The target is nucleoside deaminase from Thermoplasmata.

Target sequence: MADDRELLEMAVQEALDGIRAGDGGPFGCVIAKDGVIIAKGHNRVLIDKDPTAHGEVVAIRRACDALGTIDLSDCTLYTSAEPCPMCRAAICWAKIGKVFYAASMKDVDELLGFKDLTMAESLVRGEDIVASEQMDVDGKLLPLQEYKSMQGTIY

Starting binder sequence: QGLVEEASRYFIELLSQVDVILFQLRKRGSTPEVEALARESRALERDLLDFGRDYRRARRAGRLDEAAAARRLRELRRRFQRLLRRVEAEARR

This is the structural model for those sequences.
């Protein structure tokens, strides 16, 4: 059984393996339940041509697939770097019970210049990073109403 | 039927053991032999993920050959068990 420190160090190793393979940026993630590794993932943004393929997102998808559930509330997530706003939201949607991270968002910015801090600050202030507009289209409520009438699962 | 789901829990345990031992070996000092084992572990992990995807896809399409899936799963199990033994042997050196 691996402890929290070992599992976090393994997330760092996953990041190293990922950049050495040329898959994406230097970010790795391990998801475990009771010291047992459920899934691993690292950044695959470049190789998959997927701007959302962060280590945390990859690992969450793999853990859910391995366990056959969308609920990871029994799991702990270990990530090599502090999660960006997108990954924090994904972690919340997965209901993950605990997160450990190694490098801070500040460390990442200082060494590499990724703009995660700027984006996180804008979102906290409620600033729109991308302009968005509601349009009152015909039938806008129909999918919601149909989901309700079929008693769709709320998650 | 539930064969793949139960086997998935078994593979999770095997892969977790291999990953932990490989991490400890790499921490002692990475050698070409240890790195080759790590690459093999990652390849087997990929093959397992591919199997799961292929299995679910065939099941949804109504084309699942249960006997072929069971044979493929037994081969993956044997490959992981051999890898674990090799990793444990390396750890004893």
């Amino acid at each position: 059984m691996a402890d929290d420190r070992e599992l976090l160090e393994m997330a760092v190793q996953e990041a190293l393996d990922g950049i050495r393979a040329g898959d994406g940026g230097p970010f790795g993630c391990v998801i475990a339940k009771d010291g047992v590794i459920i899934a691993k993932g690292h950044n695959r943004v470049l190789i998959d041509k997927d701007p959302t393929a962060h280590g945390e997102v990859v690992a969450i998808r793999r853990a859910c697939d391995a366990l056959g559930t969308i609920d990871l509330s029994d799991c702990t997530l270990y990530t090599s770097a502090e999660p960006c706003p997108m990954c924090r939201a994904a972690i919340c949607w997965a209901k993950i019970g605990k997160v450990f991270y190694a490098a801070s968002m500040k460390d990442v910015d200082e060494l590499l210049g990724f703009k995660d801090l700027t984006m996180a600050e804008s979102l906290v202030r409620g600033e729109d990073i991308v302009a968005s507009e509601q349009m009152d289209v015909d039938g806008k409520l129909l999918p919601l109403q149909e989901y309700k009438s079929m008693q769709g699962t709320i998650y | 039927q539930g064969l793949v789901e139960e086997a998935s829990r078994y593979f999770i345990e095997l892969l977790s053991q291999v990953d932990v031992i490989l991490f400890q070996l790499r921490k002692r000092g990475s050698t070409p032999e240890v790195e080759a084992l790590a690459r093999e572990s990652r390849a087997l992990e990929r093959d397992l993920l591919d199997f799961g995807r292929d299995y679910r896809r065939a099941r949804r399409a109504g084309r699942l050959d249960e006997a072929a899936a069971a044979r493929r799963l037994r081969e993956l199990r044997r490959r992981f068990q051999r890898l674990l033994r090799r990793v444990e042997a390396e750890a004893r050196r």

All structures and effects on binding described here come from computation, not experiment.

Binder R42 forms salt bridges with target E14 and D17, and binder E45 with target K40. Does R42->K + E45->K reduce affinity? Yes, predicted affinity falls sharply. Both lysines only graze the target, and the lost charge pairing probably outweighs new contacts near target D65. The parent sequence, which changes only when a step improves on it, stays.

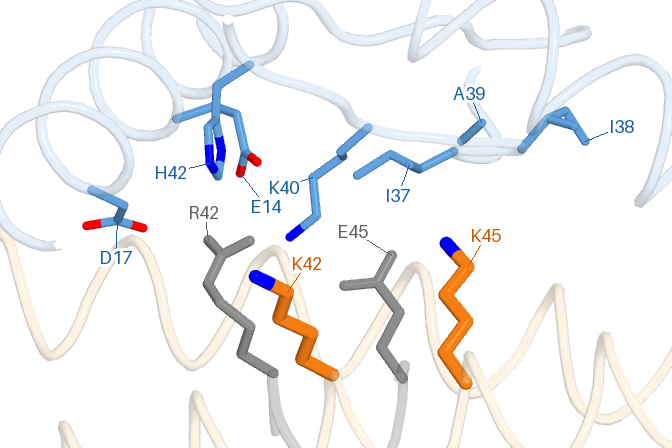
R42->K + E45->K near target E14, D17 and K40, with old side chains gray, new ones orange and target residues blue. Here and below, any dashes link polar atoms that lie close in one sampled model; only those that persist from model to model count as bonds in the text.

Binder R26 touches target Q13 and pairs with target D17, while binder L49 rests against target R62. After R26->L + L49->V, does binding go down? Yes, predicted binding drops steeply. No reliable bound arrangement emerges, so contacts cannot explain the loss.

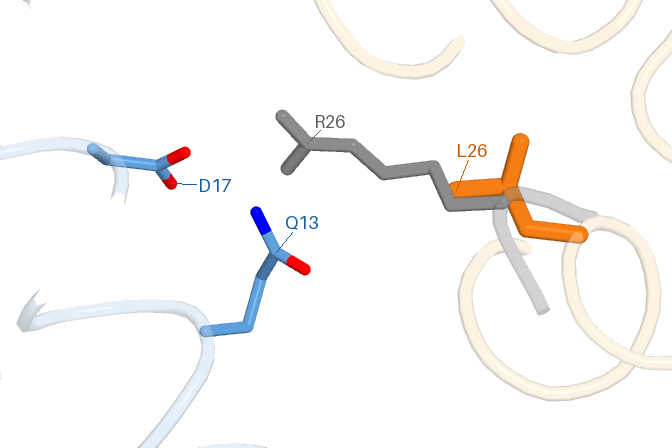
R26->L near target Q13 and D17.

Would a colleague be justified in expecting weaker binding from Y10->A + E13->A + V20->T + R42->S? Binder Y10 has no stable contact, E13 touches target V36, V20 brushes target M10, and R42 pairs with target E14 and D17. Yes, modelled binding weakens. Binder A10, A13 and S42 hold no contact, and T20 remains marginal. Losing the salt bridges may contribute.

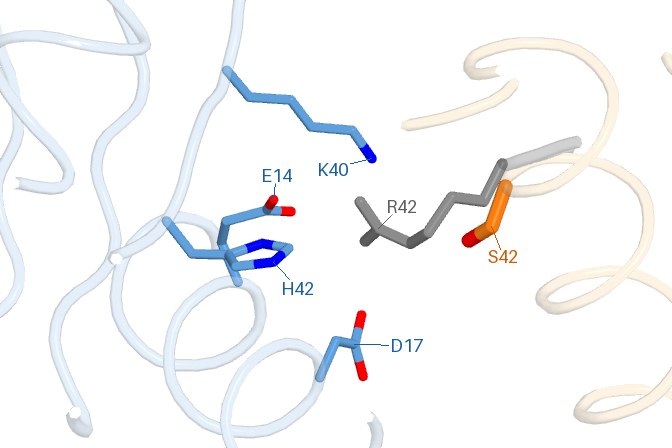
R42->S near target E14 and D17.

Assume E13->D + Q24->R is introduced, where binder E13 touches target V36 and binder Q24 hydrogen-bonds to target E6. Is binding predicted to drop? No, it is predicted to rise, and both edits enter the parent sequence. Binder D13 hardly reaches target V36, but binder R24 lies against target E6 and forms a salt bridge. A long, positive side chain plausibly suits this acid better than a neutral amide.

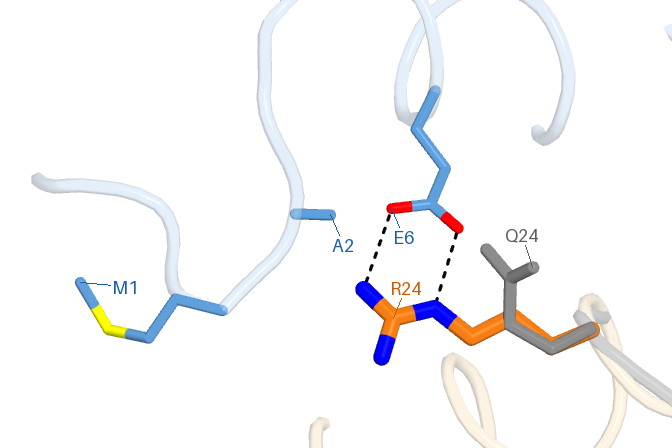
Q24->R near target M1, A2 and E6.

Binder D13 skims target V36, and binder R26 engages target Q13 and D17. Is binding worse or better with D13->M + R26->H? Worse, in the prediction. Binder M13 makes only glancing contacts and H26 none that last. The binder shifts, and its S16 loses a hydrogen bond to the backbone of target I37. Histidine probably lacks the reach and charge to replace arginine.

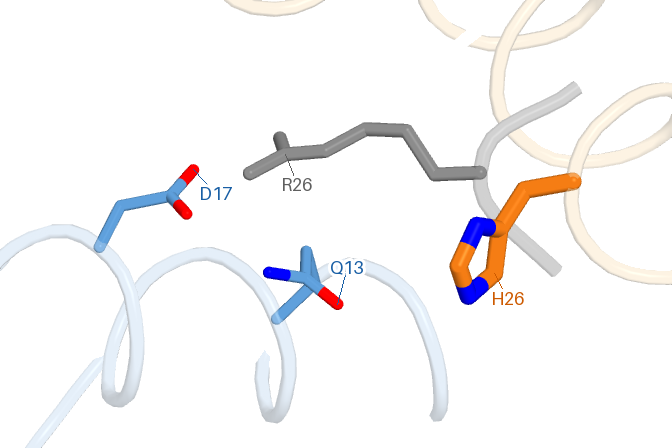
R26->H near target Q13 and D17.

Binder I12 nestles against target I38 and A66, and binder V20 against target M10. Does I12->F + V20->D lower affinity? Yes, computed affinity falls greatly, leaving no dependable complex to inspect. A bulky ring might crowd the interface, and a charge beside methionine could be costly.

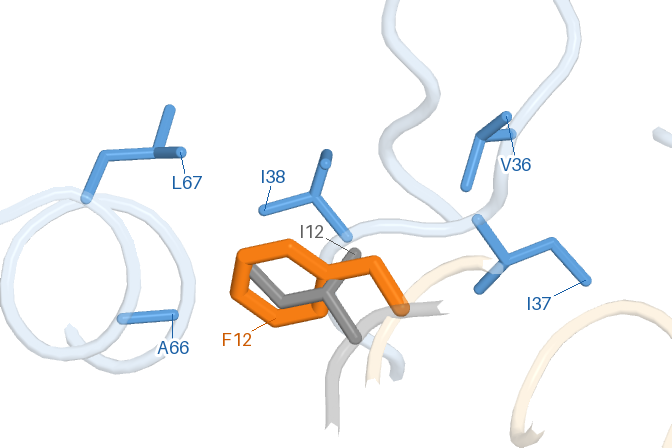
I12->F near target I38 and A66.

Binder I12 meets target I38 and A66, while binder F23 spans target E6, E9, M10 and Q13. After I12->Y + F23->W, does binding decline? Yes, it is expected to. Binder Y12 trades target A66 for V36, and binder W23 loses target E6. The larger rings may fit less snugly, though their effects cannot be separated.

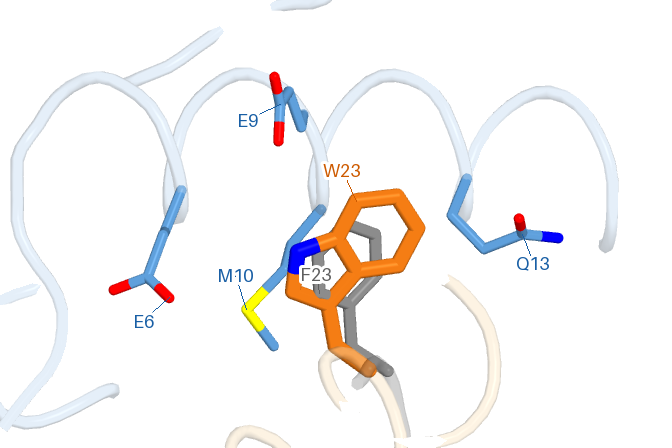
F23->W near target E6, E9, M10 and Q13.

Binder R26 pairs with target D17, and binder E45 with target K40. Is it true that R26->Q + E45->I binds more poorly? Yes, according to the prediction. Binder Q26 has no lasting contact, and I45 only brushes target K40. Neutral side chains cannot preserve the salt bridges, which likely explains the decline.

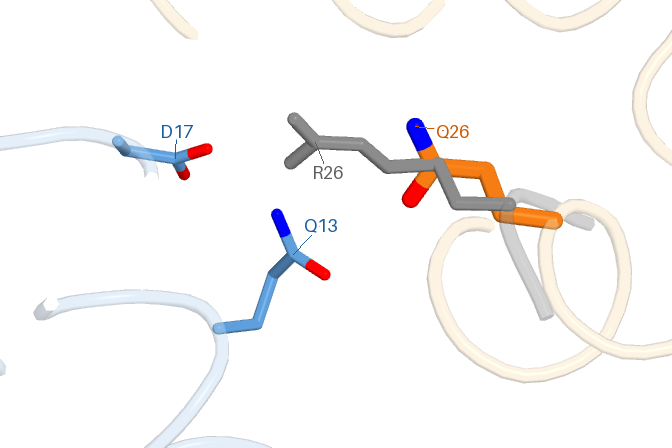
R26->Q near target Q13 and D17.

Suppose Q17->R + L49->R is made, where binder Q17 has no stable partner and L49 leans on target R62. Is binding predicted to fall? No, it is predicted to rise, and both edits join the parent sequence. Binder R17 stays free, while R49 lies against target R62 despite their like charges. Binder S16 gains contact with target V36, but the contacts do not clearly explain the improvement.

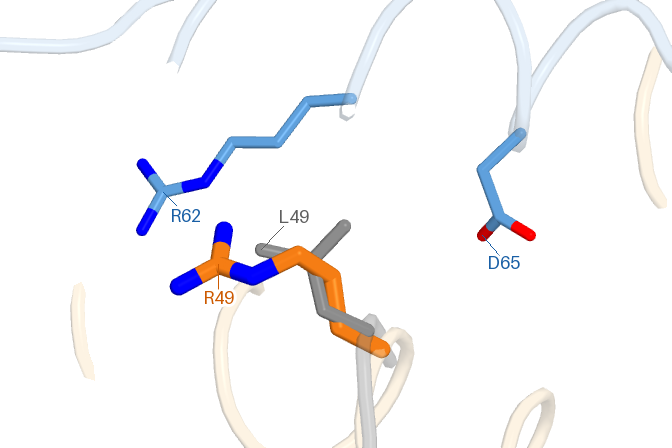
L49->R near target R62 and D65.

Binder E45 pairs with target K40, and binder R49 lies along target R62. Is binding worse or better with E45->L + R49->K? Modelled binding is worse. Binder L45 disengages, K49 stays near the positive charge of target R62 without the close fit, and binder R42 loses target D17. Less attraction with continuing repulsion is a plausible cause.

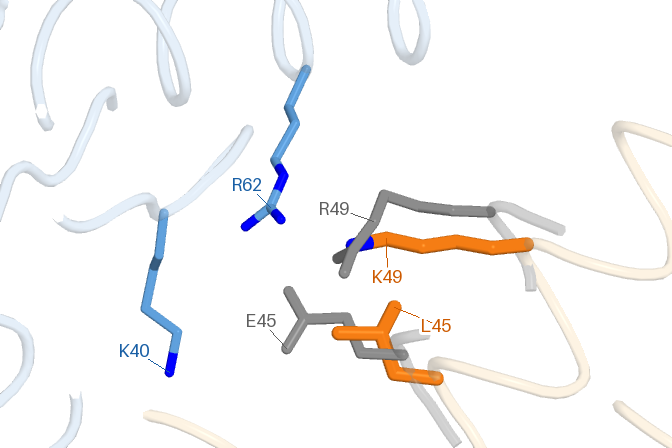
E45->L + R49->K near target K40 and R62.

Binder D19 forms a salt bridge with target K40, as binder R24 does with target E6. Does D19->P + R24->F reduce affinity? Yes, predicted affinity plunges, and the binder cannot be placed reliably. Both charges disappear, and proline may also distort the binder's first helix.

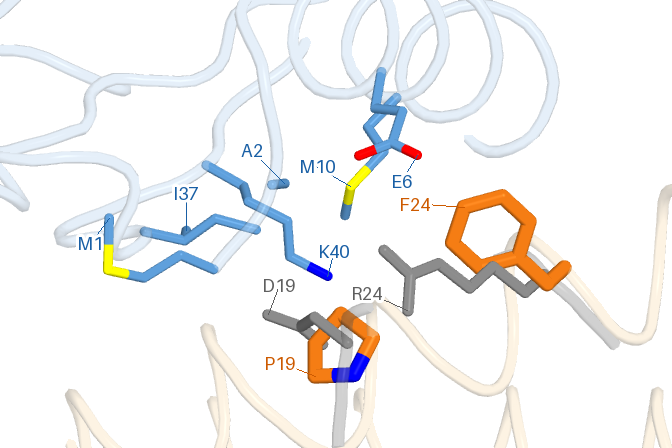
D19->P + R24->F near target E6 and K40.

Binder D19 holds target K40, and binder R26 meets target Q13 and D17. After D19->E + R26->I, does binding go down? Yes, computed binding decreases. Binder E19 keeps the salt bridge, but I26 scarcely reaches target Q13, and binder R42 and E45 lose their bridges. The thinner charge network is probably responsible.

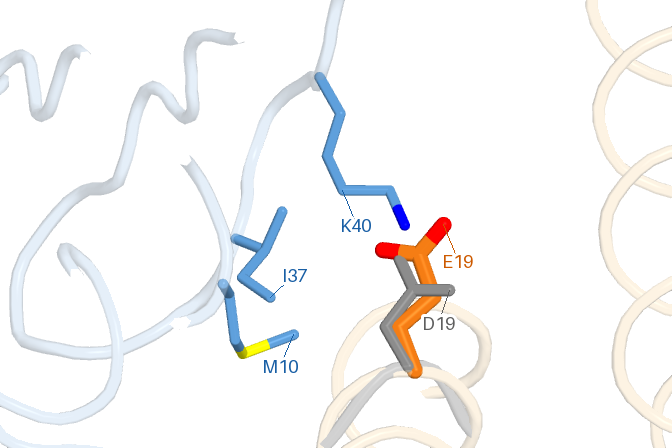
D19->E near target M10, I37 and K40.

Binder S16 touches target V36 and I37, hydrogen-bonding to the latter's backbone, while binder A36 has no regular contact. A colleague expects S16->G + A36->R to bind more poorly; do the predictions agree? Yes, by a wide margin. Binder G16 just grazes target I37, R36 finds no partner, and binder E45 loses its bridge to target K40. Glycine lacks the bonding hydroxyl and may also loosen the helix.

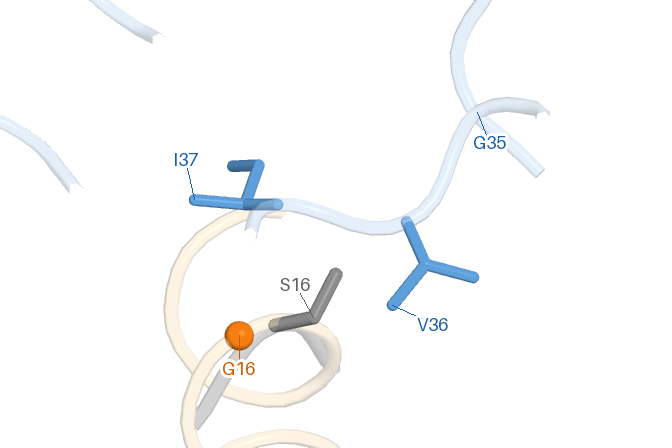
S16->G near target G35, V36 and I37.

Binder R24 pairs with target E6, K27 with target E9, and both R26 and R42 with target D17. Assuming R24->M + R26->H + K27->Q + R42->T, is binding predicted to drop? Yes, a large drop is predicted. None of the replacements keeps a stable contact, and binder F23 loses target E6. This acidic target helix appears to need positive partners.

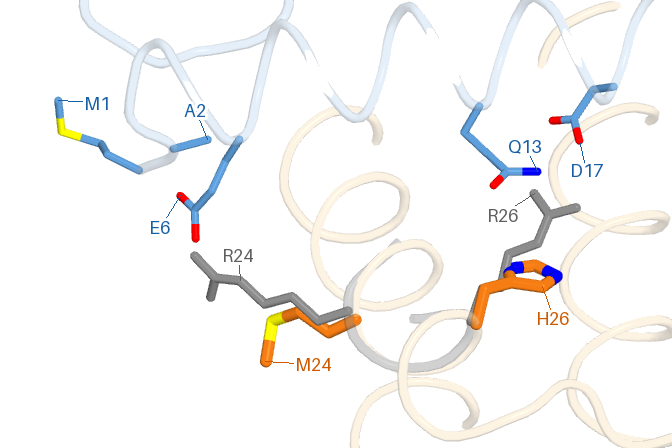
R24->M + R26->H near target E6, Q13 and D17.

Binder V4 and F11 make no lasting contact, D13 skims target V36, and R42 pairs with target D17. Is binding worse or better with V4->T + F11->G + D13->E + R42->K? Predicted binding is better, and the parent sequence takes all these edits. Binder T4, G11 and E13 hold no contact, while K42 pairs with target E14. Binder S8 now meets target A66 and binder L15 meets target I37 and A39, although binder I12 and S16 lose some packing. The first helix may settle more favorably, but no single edit can be credited.

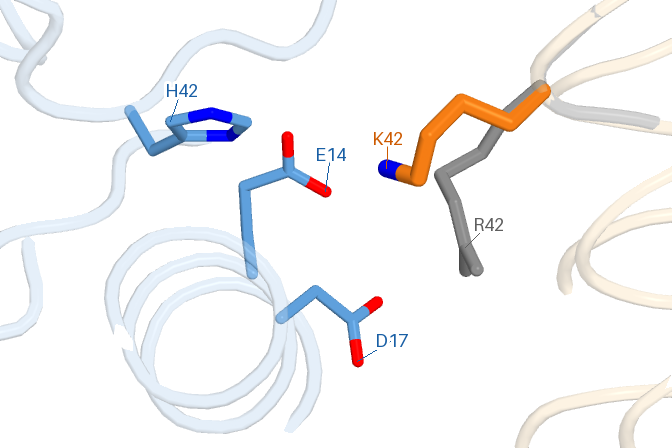
R42->K near target E14, D17 and H42.

Binder S16 bonds to the backbone of target I37, F23 covers target E6, E9, M10 and Q13, R24 pairs with target E6, and K42 with target E14. Does S16->A + F23->H + R24->L + K42->R reduce affinity? Yes, modelled affinity falls sharply. With no trustworthy complex the cause is uncertain, but removing a hydroxyl, a hydrophobic ring and a charge together probably costs too much.

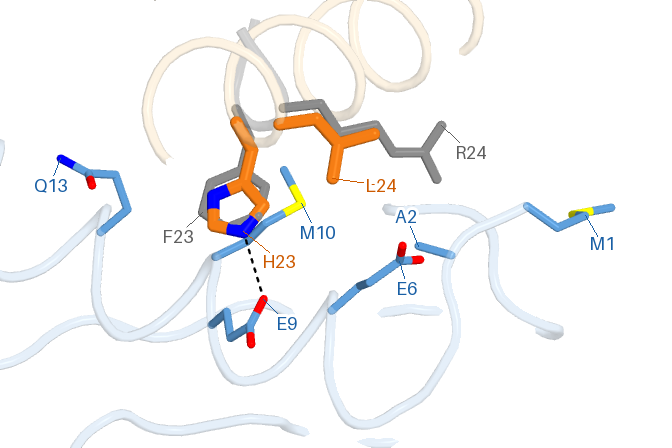
F23->H + R24->L near target E6, E9, M10 and Q13.

The best design overall carries V4->T + F11->G + Q17->R + Q24->R + R42->K + L49->R and is predicted to bind far better than the start.

Final binder sequence: QGLTEEASRYGIELLSRVDVILFRLRKRGSTPEVEALARESKALERDLRDFGRDYRRARRAGRLDEAAAARRLRELRRRFQRLLRRVEAEARR

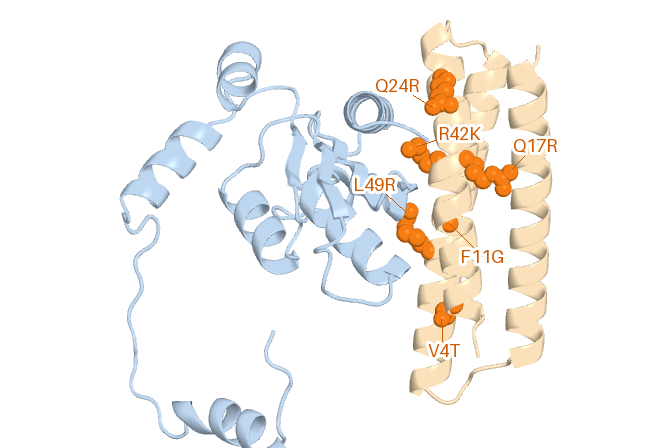
The final complex, with the target pale blue, the binder pale orange and side chains that differ from the start as orange spheres.

The predictions favor positive side chains facing the target's acidic helix: binder R24, K27, K42 and R26 opposite target E6, E9, E14 and D17, respectively. Binder V20 and F23 supply hydrophobic cover for target M10. Along the target's strand, they favor aliphatic binder I12 and L15, a hydroxyl at binder 16 for the backbone of target I37, and an acid at binder 19 for target K40. Binder R49 is accommodated beside target R62, and binder E45 seems worth keeping, since every step replacing it fares worse, although it lacks a steady contact in the final complex.

Because the edits come in groups, these preferences are inferences. The predictions argue against neutralizing the paired charges, enlarging binder positions 12 and 23, placing a charge at binder 20, and putting glycine at binder 16 or proline at binder 19.